Student: How does a nanobody grip a site where exposed hydrophobic side chains sit right beside acidic ones?

Tutor: It has to bury the greasy groups while leaving the charges and backbone with polar partners. Our target is a multi-ubiquitin domain-containing protein from Pseudomonadota. All structures and outcomes here are expectations from structure prediction, and real binding may differ.

Student: The target sequence is: MTNAAQHATKIVLNLDEIEVHQEKLTYAQLVHLAYPQDPPADTSDFIYTITITYPDGESLSLARGDKPVPVKEGMVCHVRKTGRS

The starting nanobody is: QVQLVESGGGLVQAGGSLRLSCAASGYTVSSYNMGWYRQAPGKERELVAGIYRNVSTTYYADSVKGRFTISRDNAKNTVYLQMNSLKPEDTAVYYCAAAQKDKPGQRYWGQGTQVTVSS

Folding the sequences together gives this model.
């Protein structure tokens, strides 16, 4: 669980390379990284679509309420507003 | 200074194809992440394809998967978007975008090229 302050994992979010310290990321955390000015995603009227592709080619979708996804170096995350509830 | 210049847009009938080009200057296309965005009237600008400097993975929005292909030619310092099986809903202004190192959320943008798909 514990990471040293200097051990960050580099991921891609949309087109940006960012560093995260978490071992797993939730839907709400990924939305906040992509849209830091939006209200918290768990209570938002917006629907966000999240797709994650890992370096081995495995991909998955992440929806509100899904289990957190593991963070891996070089994974590509795409977060998009796709509607309103 | 960084310039991204799109070309290849135009009017095309449904089912047709277009190839968009994004020629870069002041910016090496292999050094940072790049993508194509599009914006239709009344909609937010959306990323439709991405190509990355350090990973072999490419990104495509669900609405374009299997029809669009992003590629990069390092010798010409150019990124392409091959658009096949075009539909009227693909009508938009298409923008080339380049990530800025150390500035998350910030992009260099081209001026955009109009793509209009008629039925």

Where do they meet?

Tutor: Numbering each chain sequentially, without an antibody scheme, binder N33, Y37, L47, Y52, A99 and R107 surround target L15. Binder R107 and R53 form salt bridges with target D16 and E17, respectively. Each mutant is compared with the template, the best design so far.

Student: What about A to L at position 99 and P to R at 104, in CDR3?

Tutor: Predicted affinity falls sharply. A99 lay against target L15 and P104 against target D16, but the mutant has no reliable placement. Crowding or a loosened loop could be responsible.

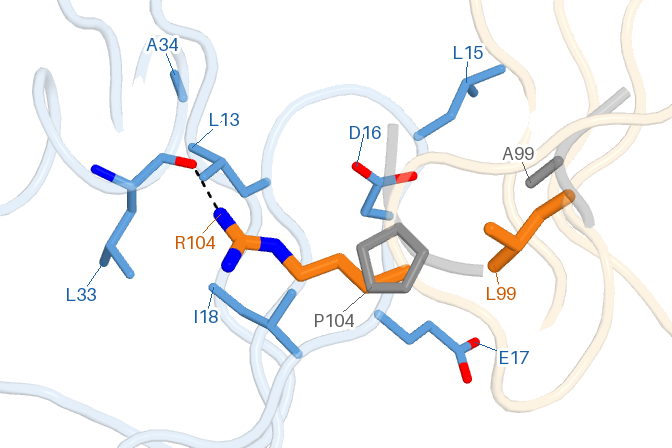
A99L and P104R near target L15 and D16, with old side chains gray, new ones orange and target residues blue. These views use one predicted model apiece and draw its polar contacts as dashes; the text goes by what most predictions agree on, which may be fewer bonds.

Student: And Y to R at position 52 with R to H at 53, in CDR2?

Tutor: Predicted affinity holds level. R52 takes over the salt bridge to target E17 as H53 only grazes it, but loses the tyrosine's contacts with target N14, L15 and V76. Gains and losses may cancel.

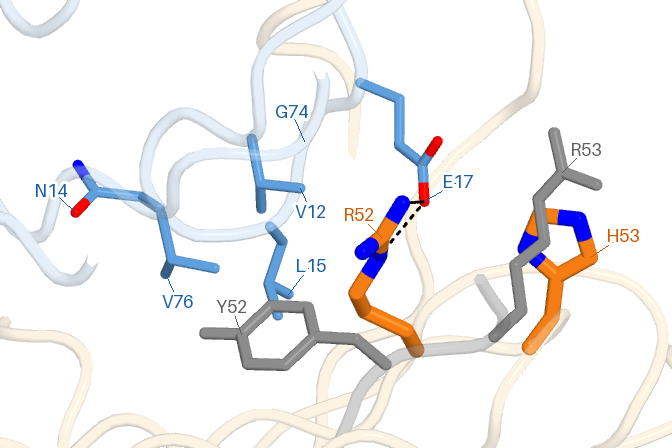
Y52R and R53H near target V12, L15, E17 and V76.

Student: G to W at position 50, also in CDR2?

Tutor: This is predicted to destabilize the complex severely. The glycine just brushed target L15, and tryptophan leaves no credible docking, which suggests there is little room for a ring.

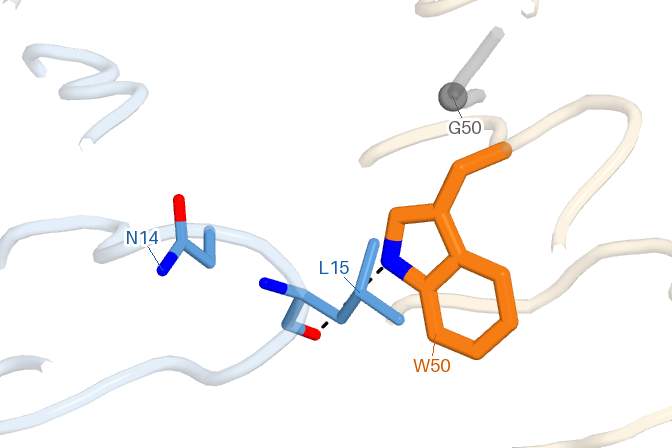
G50W near target N14 and L15.

Student: P to Y at position 104 alone?

Tutor: It is an equally good predicted binder. Tyrosine keeps the contact with target D16, reaches I18 and hydrogen-bonds to the target's L33 backbone, yet these additions bring no net gain.

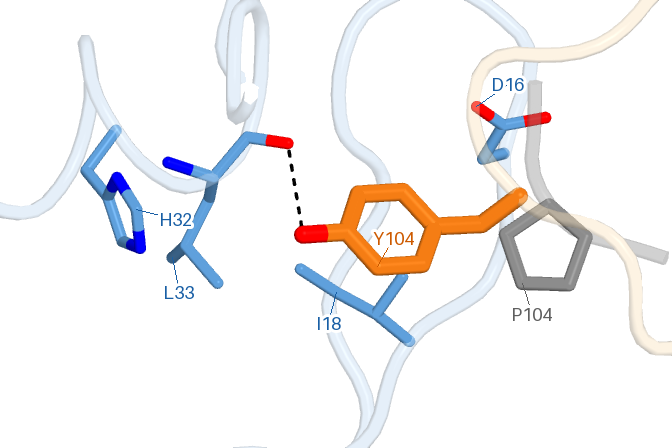
P104Y near target D16, I18 and L33.

Student: S to P at position 56 in CDR2, with G to H at 105 in CDR3?

Tutor: The modelled interface improves, making this the template. H105 retains glycine's backbone hydrogen bond to target D16, rests against A34 and P36, and bonds to the A34 backbone. Its polar ring seems suited to that mixed surface. Position 56 makes no lasting contact either way, though proline might help by stiffening its loop.

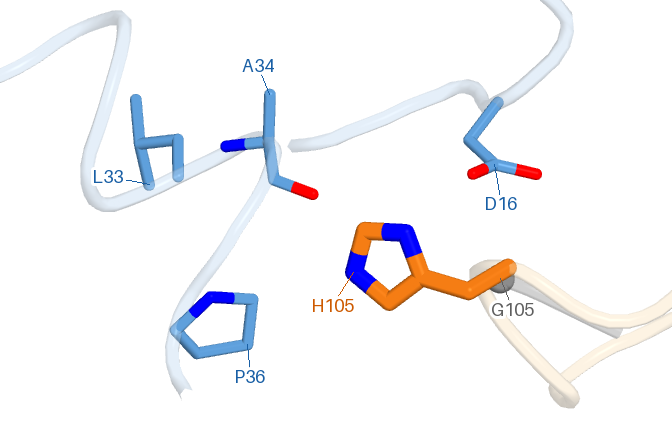
G105H near target D16, A34 and P36.

Student: G to L at position 35, in CDR1?

Tutor: The result is a far poorer predicted binder, with no dependable pose. This glycine also skims target L15, so leucine may fill space the target needs.

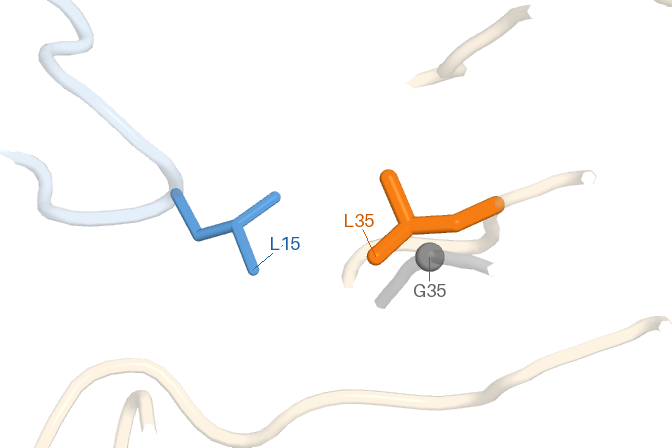
G35L near target L15.

Student: D to G at position 102, in CDR3?

Tutor: Predicted affinity is essentially unchanged. Neither residue steadily touches the target, so the acid appears dispensable.

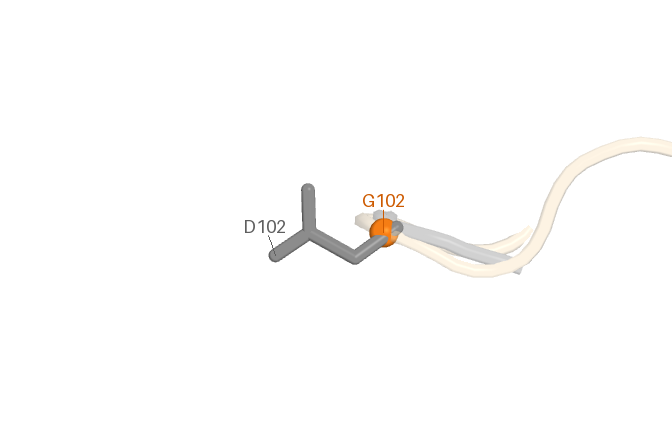
D102G, with no target residue near enough to draw.

Student: K to V at position 101 and R to Y at 107, in the same loop?

Tutor: The modelled interface is about as good as before. Position 101 stays out of contact. Y107 gives up the salt bridge to target D16 but lies against L15 and D16 and bonds to the L15 backbone, perhaps compensating.

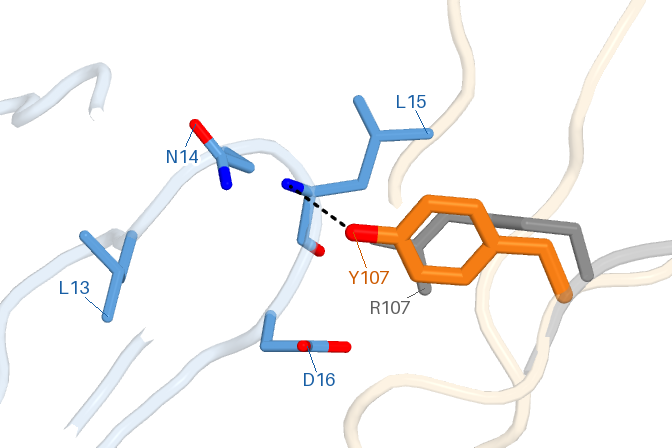
R107Y near target L15 and D16.

Student: Y to M at position 52 with A to V at 99?

Tutor: Together they are predicted to stabilize the complex, and both enter the template. Methionine keeps tyrosine's packing against target V12, L15 and V76 but loses its bond to the N14 backbone, which binder R107 now engages. V99 still meets target L15. A flexible chain and a slightly larger one may fit this hydrophobic patch better, but their contributions cannot be separated.

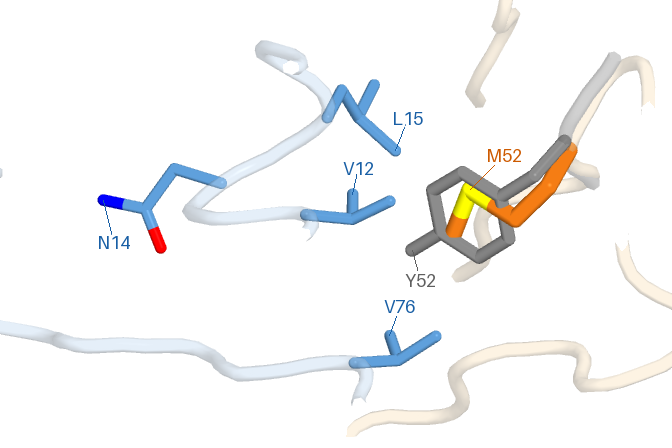
Y52M near target V12, N14, L15 and V76.

Student: Y to L at position 32 in CDR1, with P to Y at 104?

Tutor: Predicted affinity falls. Position 32 has no steady contact in either form, and Y104 loses proline's light touch on target D16. Binder H105 and R107 also lose their hydrogen bond and salt bridge to D16, a plausible cause.

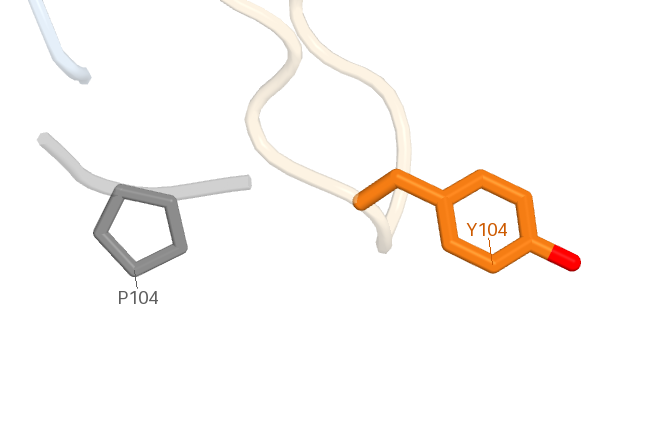
P104Y, with the old binder overlaid on the new pose and no target residue near enough to draw.

Student: N to D at position 33 in CDR1, and R to L at 107?

Tutor: The modelled interface deteriorates badly, and no trustworthy pose remains. N33 bonded to the target's L15 backbone and R107 paired with D16. Adding an acid and removing a base near target D16 and E17 probably creates repulsion.

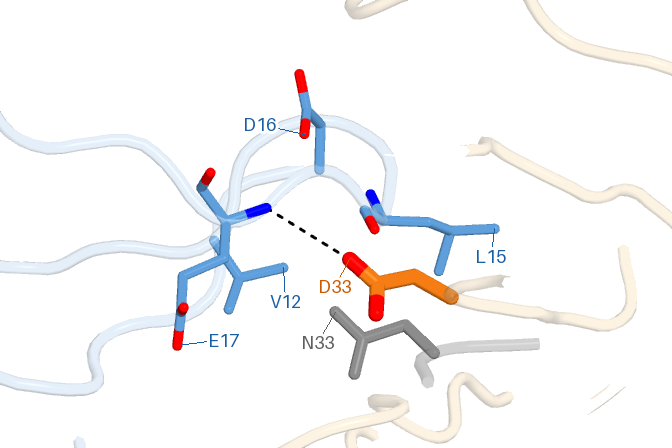
N33D near target L15, D16 and E17.

Student: What does P to Y at position 104 do by itself on this template?

Tutor: It gives a much poorer predicted binder. Again Y104 finds no steady partner, and the same two links to target D16 disappear. This substitution was neutral in the starting design, so its effect evidently depends on its surroundings, possibly the neighbouring H105.

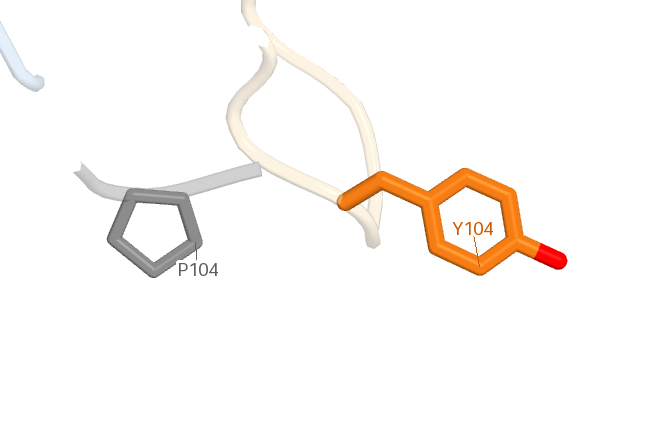
P104Y alone, with the old binder overlaid on the new pose and no target residue near enough to draw.

Student: V to I at position 99 with R to Y at 107?

Tutor: Predicted affinity drops steeply. I99 extends from target L15 to D16, while Y107 keeps the bond to the N14 backbone and touches L15 but forfeits the D16 salt bridge. Y107 was tolerated earlier, so the larger residue at 99 or the changed template may matter.

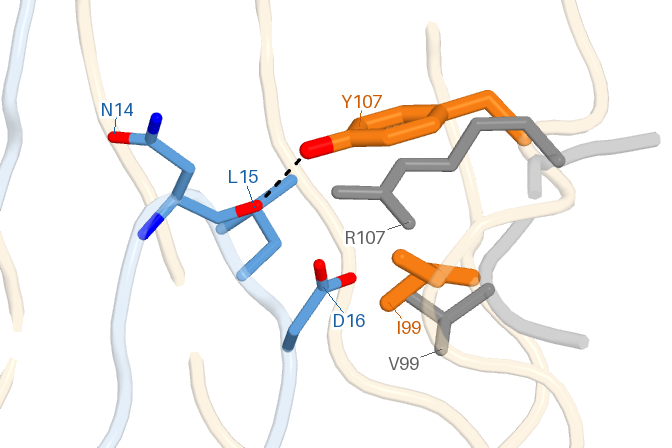
V99I and R107Y near target N14, L15 and D16.

Student: Y to L at position 59, in CDR2?

Tutor: This is a better predicted binder and becomes the template. Leucine sheds the hydrogen bond to target H78 but packs against both H78 and V76, suggesting that nonpolar fit matters more here. Elsewhere, binder H105 gains a bond to the target's L33 backbone, though binder R53 approaches the like-charged target K10.

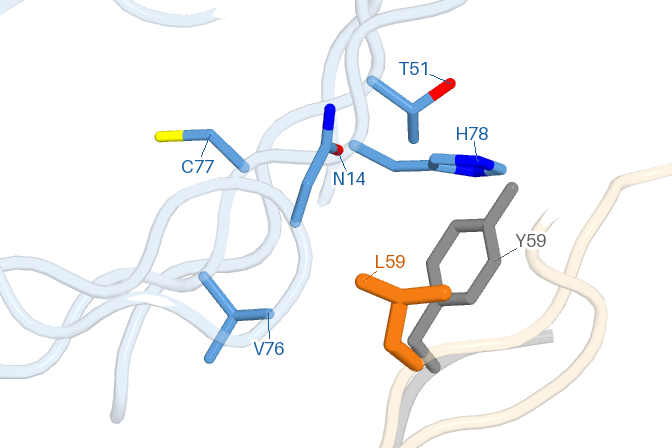
Y59L near target V76 and H78.

Student: N to Y at position 33 with H to I at 105?

Tutor: The pair is predicted to destabilize the complex greatly, leaving its arrangement uncertain. Tyrosine may crowd target L15, where asparagine fitted, and isoleucine lacks histidine's hydrogen-bonding ring. Either could be responsible.

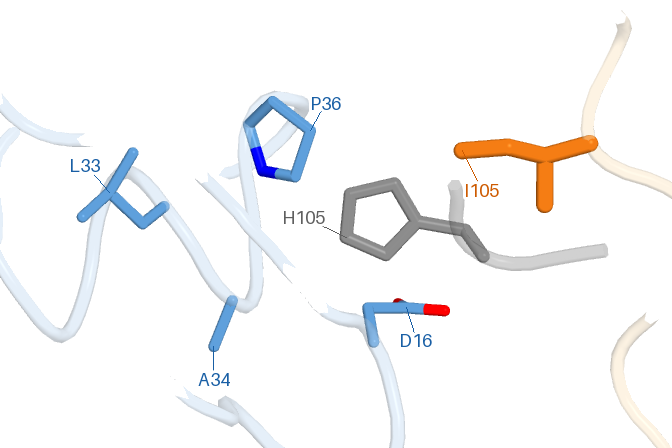
H105I near target D16, L33, A34 and P36, with the mutant overlaid on the template's pose.

Student: G to Y at position 50 and V to S at 55, both in CDR2?

Tutor: Predicted affinity plunges, with no convincing docking. V55 only grazed target G74 and V76. Since tryptophan alone at 50 did similar damage, a ring beside target L15 is the likelier cause.

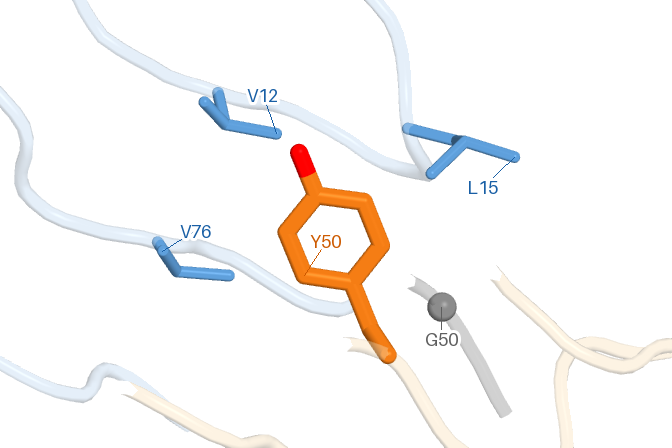
G50Y near target V12, L15 and V76.

Student: L to Q at position 59 with H to W at 105?

Tutor: The modelled interface deteriorates markedly. Q59 keeps leucine's contacts and adds a bond to the target's C77 backbone. W105 holds target D16 but loses L33, A34 and P36, while binder M52 slips off target L15. The lost packing may outweigh the new bond.

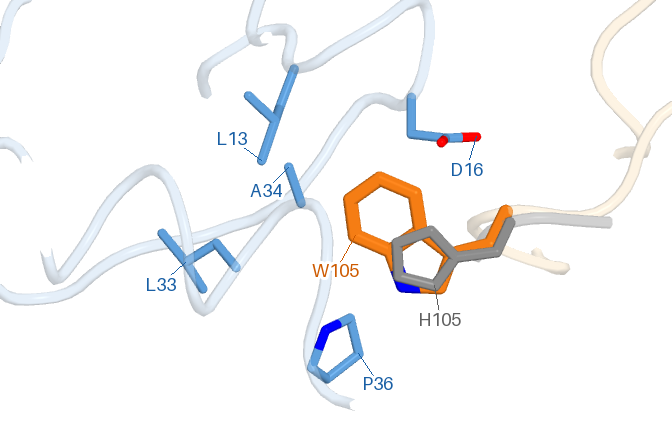
H105W near target D16, L33, A34 and P36.

Student: Which design is best overall?

Tutor: The template carrying M52, P56, L59, V99 and H105, a far better predicted binder than the start, with a confidently modelled interface.

Its sequence is: QVQLVESGGGLVQAGGSLRLSCAASGYTVSSYNMGWYRQAPGKERELVAGIMRNVPTTLYADSVKGRFTISRDNAKNTVYLQMNSLKPEDTAVYYCAAVQKDKPHQRYWGQGTQVTVSS

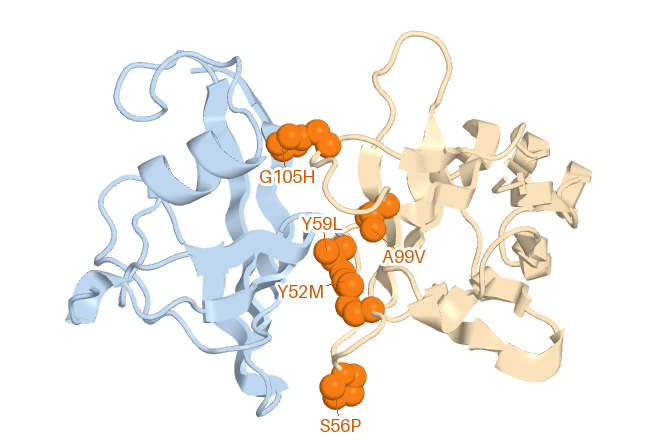
The whole final complex, with the target pale blue, the binder pale orange and side chains that differ from the start as orange spheres.

Student: So what does this target want from a binder?

Tutor: The predictions favor a snug enclosure for target L15, built from binder N33, Y37, L47, M52 and V99, with glycines at 35 and 50 leaving room. They favor aliphatic side chains at 52 and 59 over the target's V12, V76 and H78, and histidine at 105 beside A34 and P36. Arginines at 107 and 53 suit target D16 and E17, although other arrangements were tolerated in earlier templates.

They disfavor bulk at 35 or 50, and tyrosine at 104 in the later template. From paired substitutions only, they also caution against an acid or ring at 33, anything larger than valine at 99, and isoleucine or tryptophan at 105.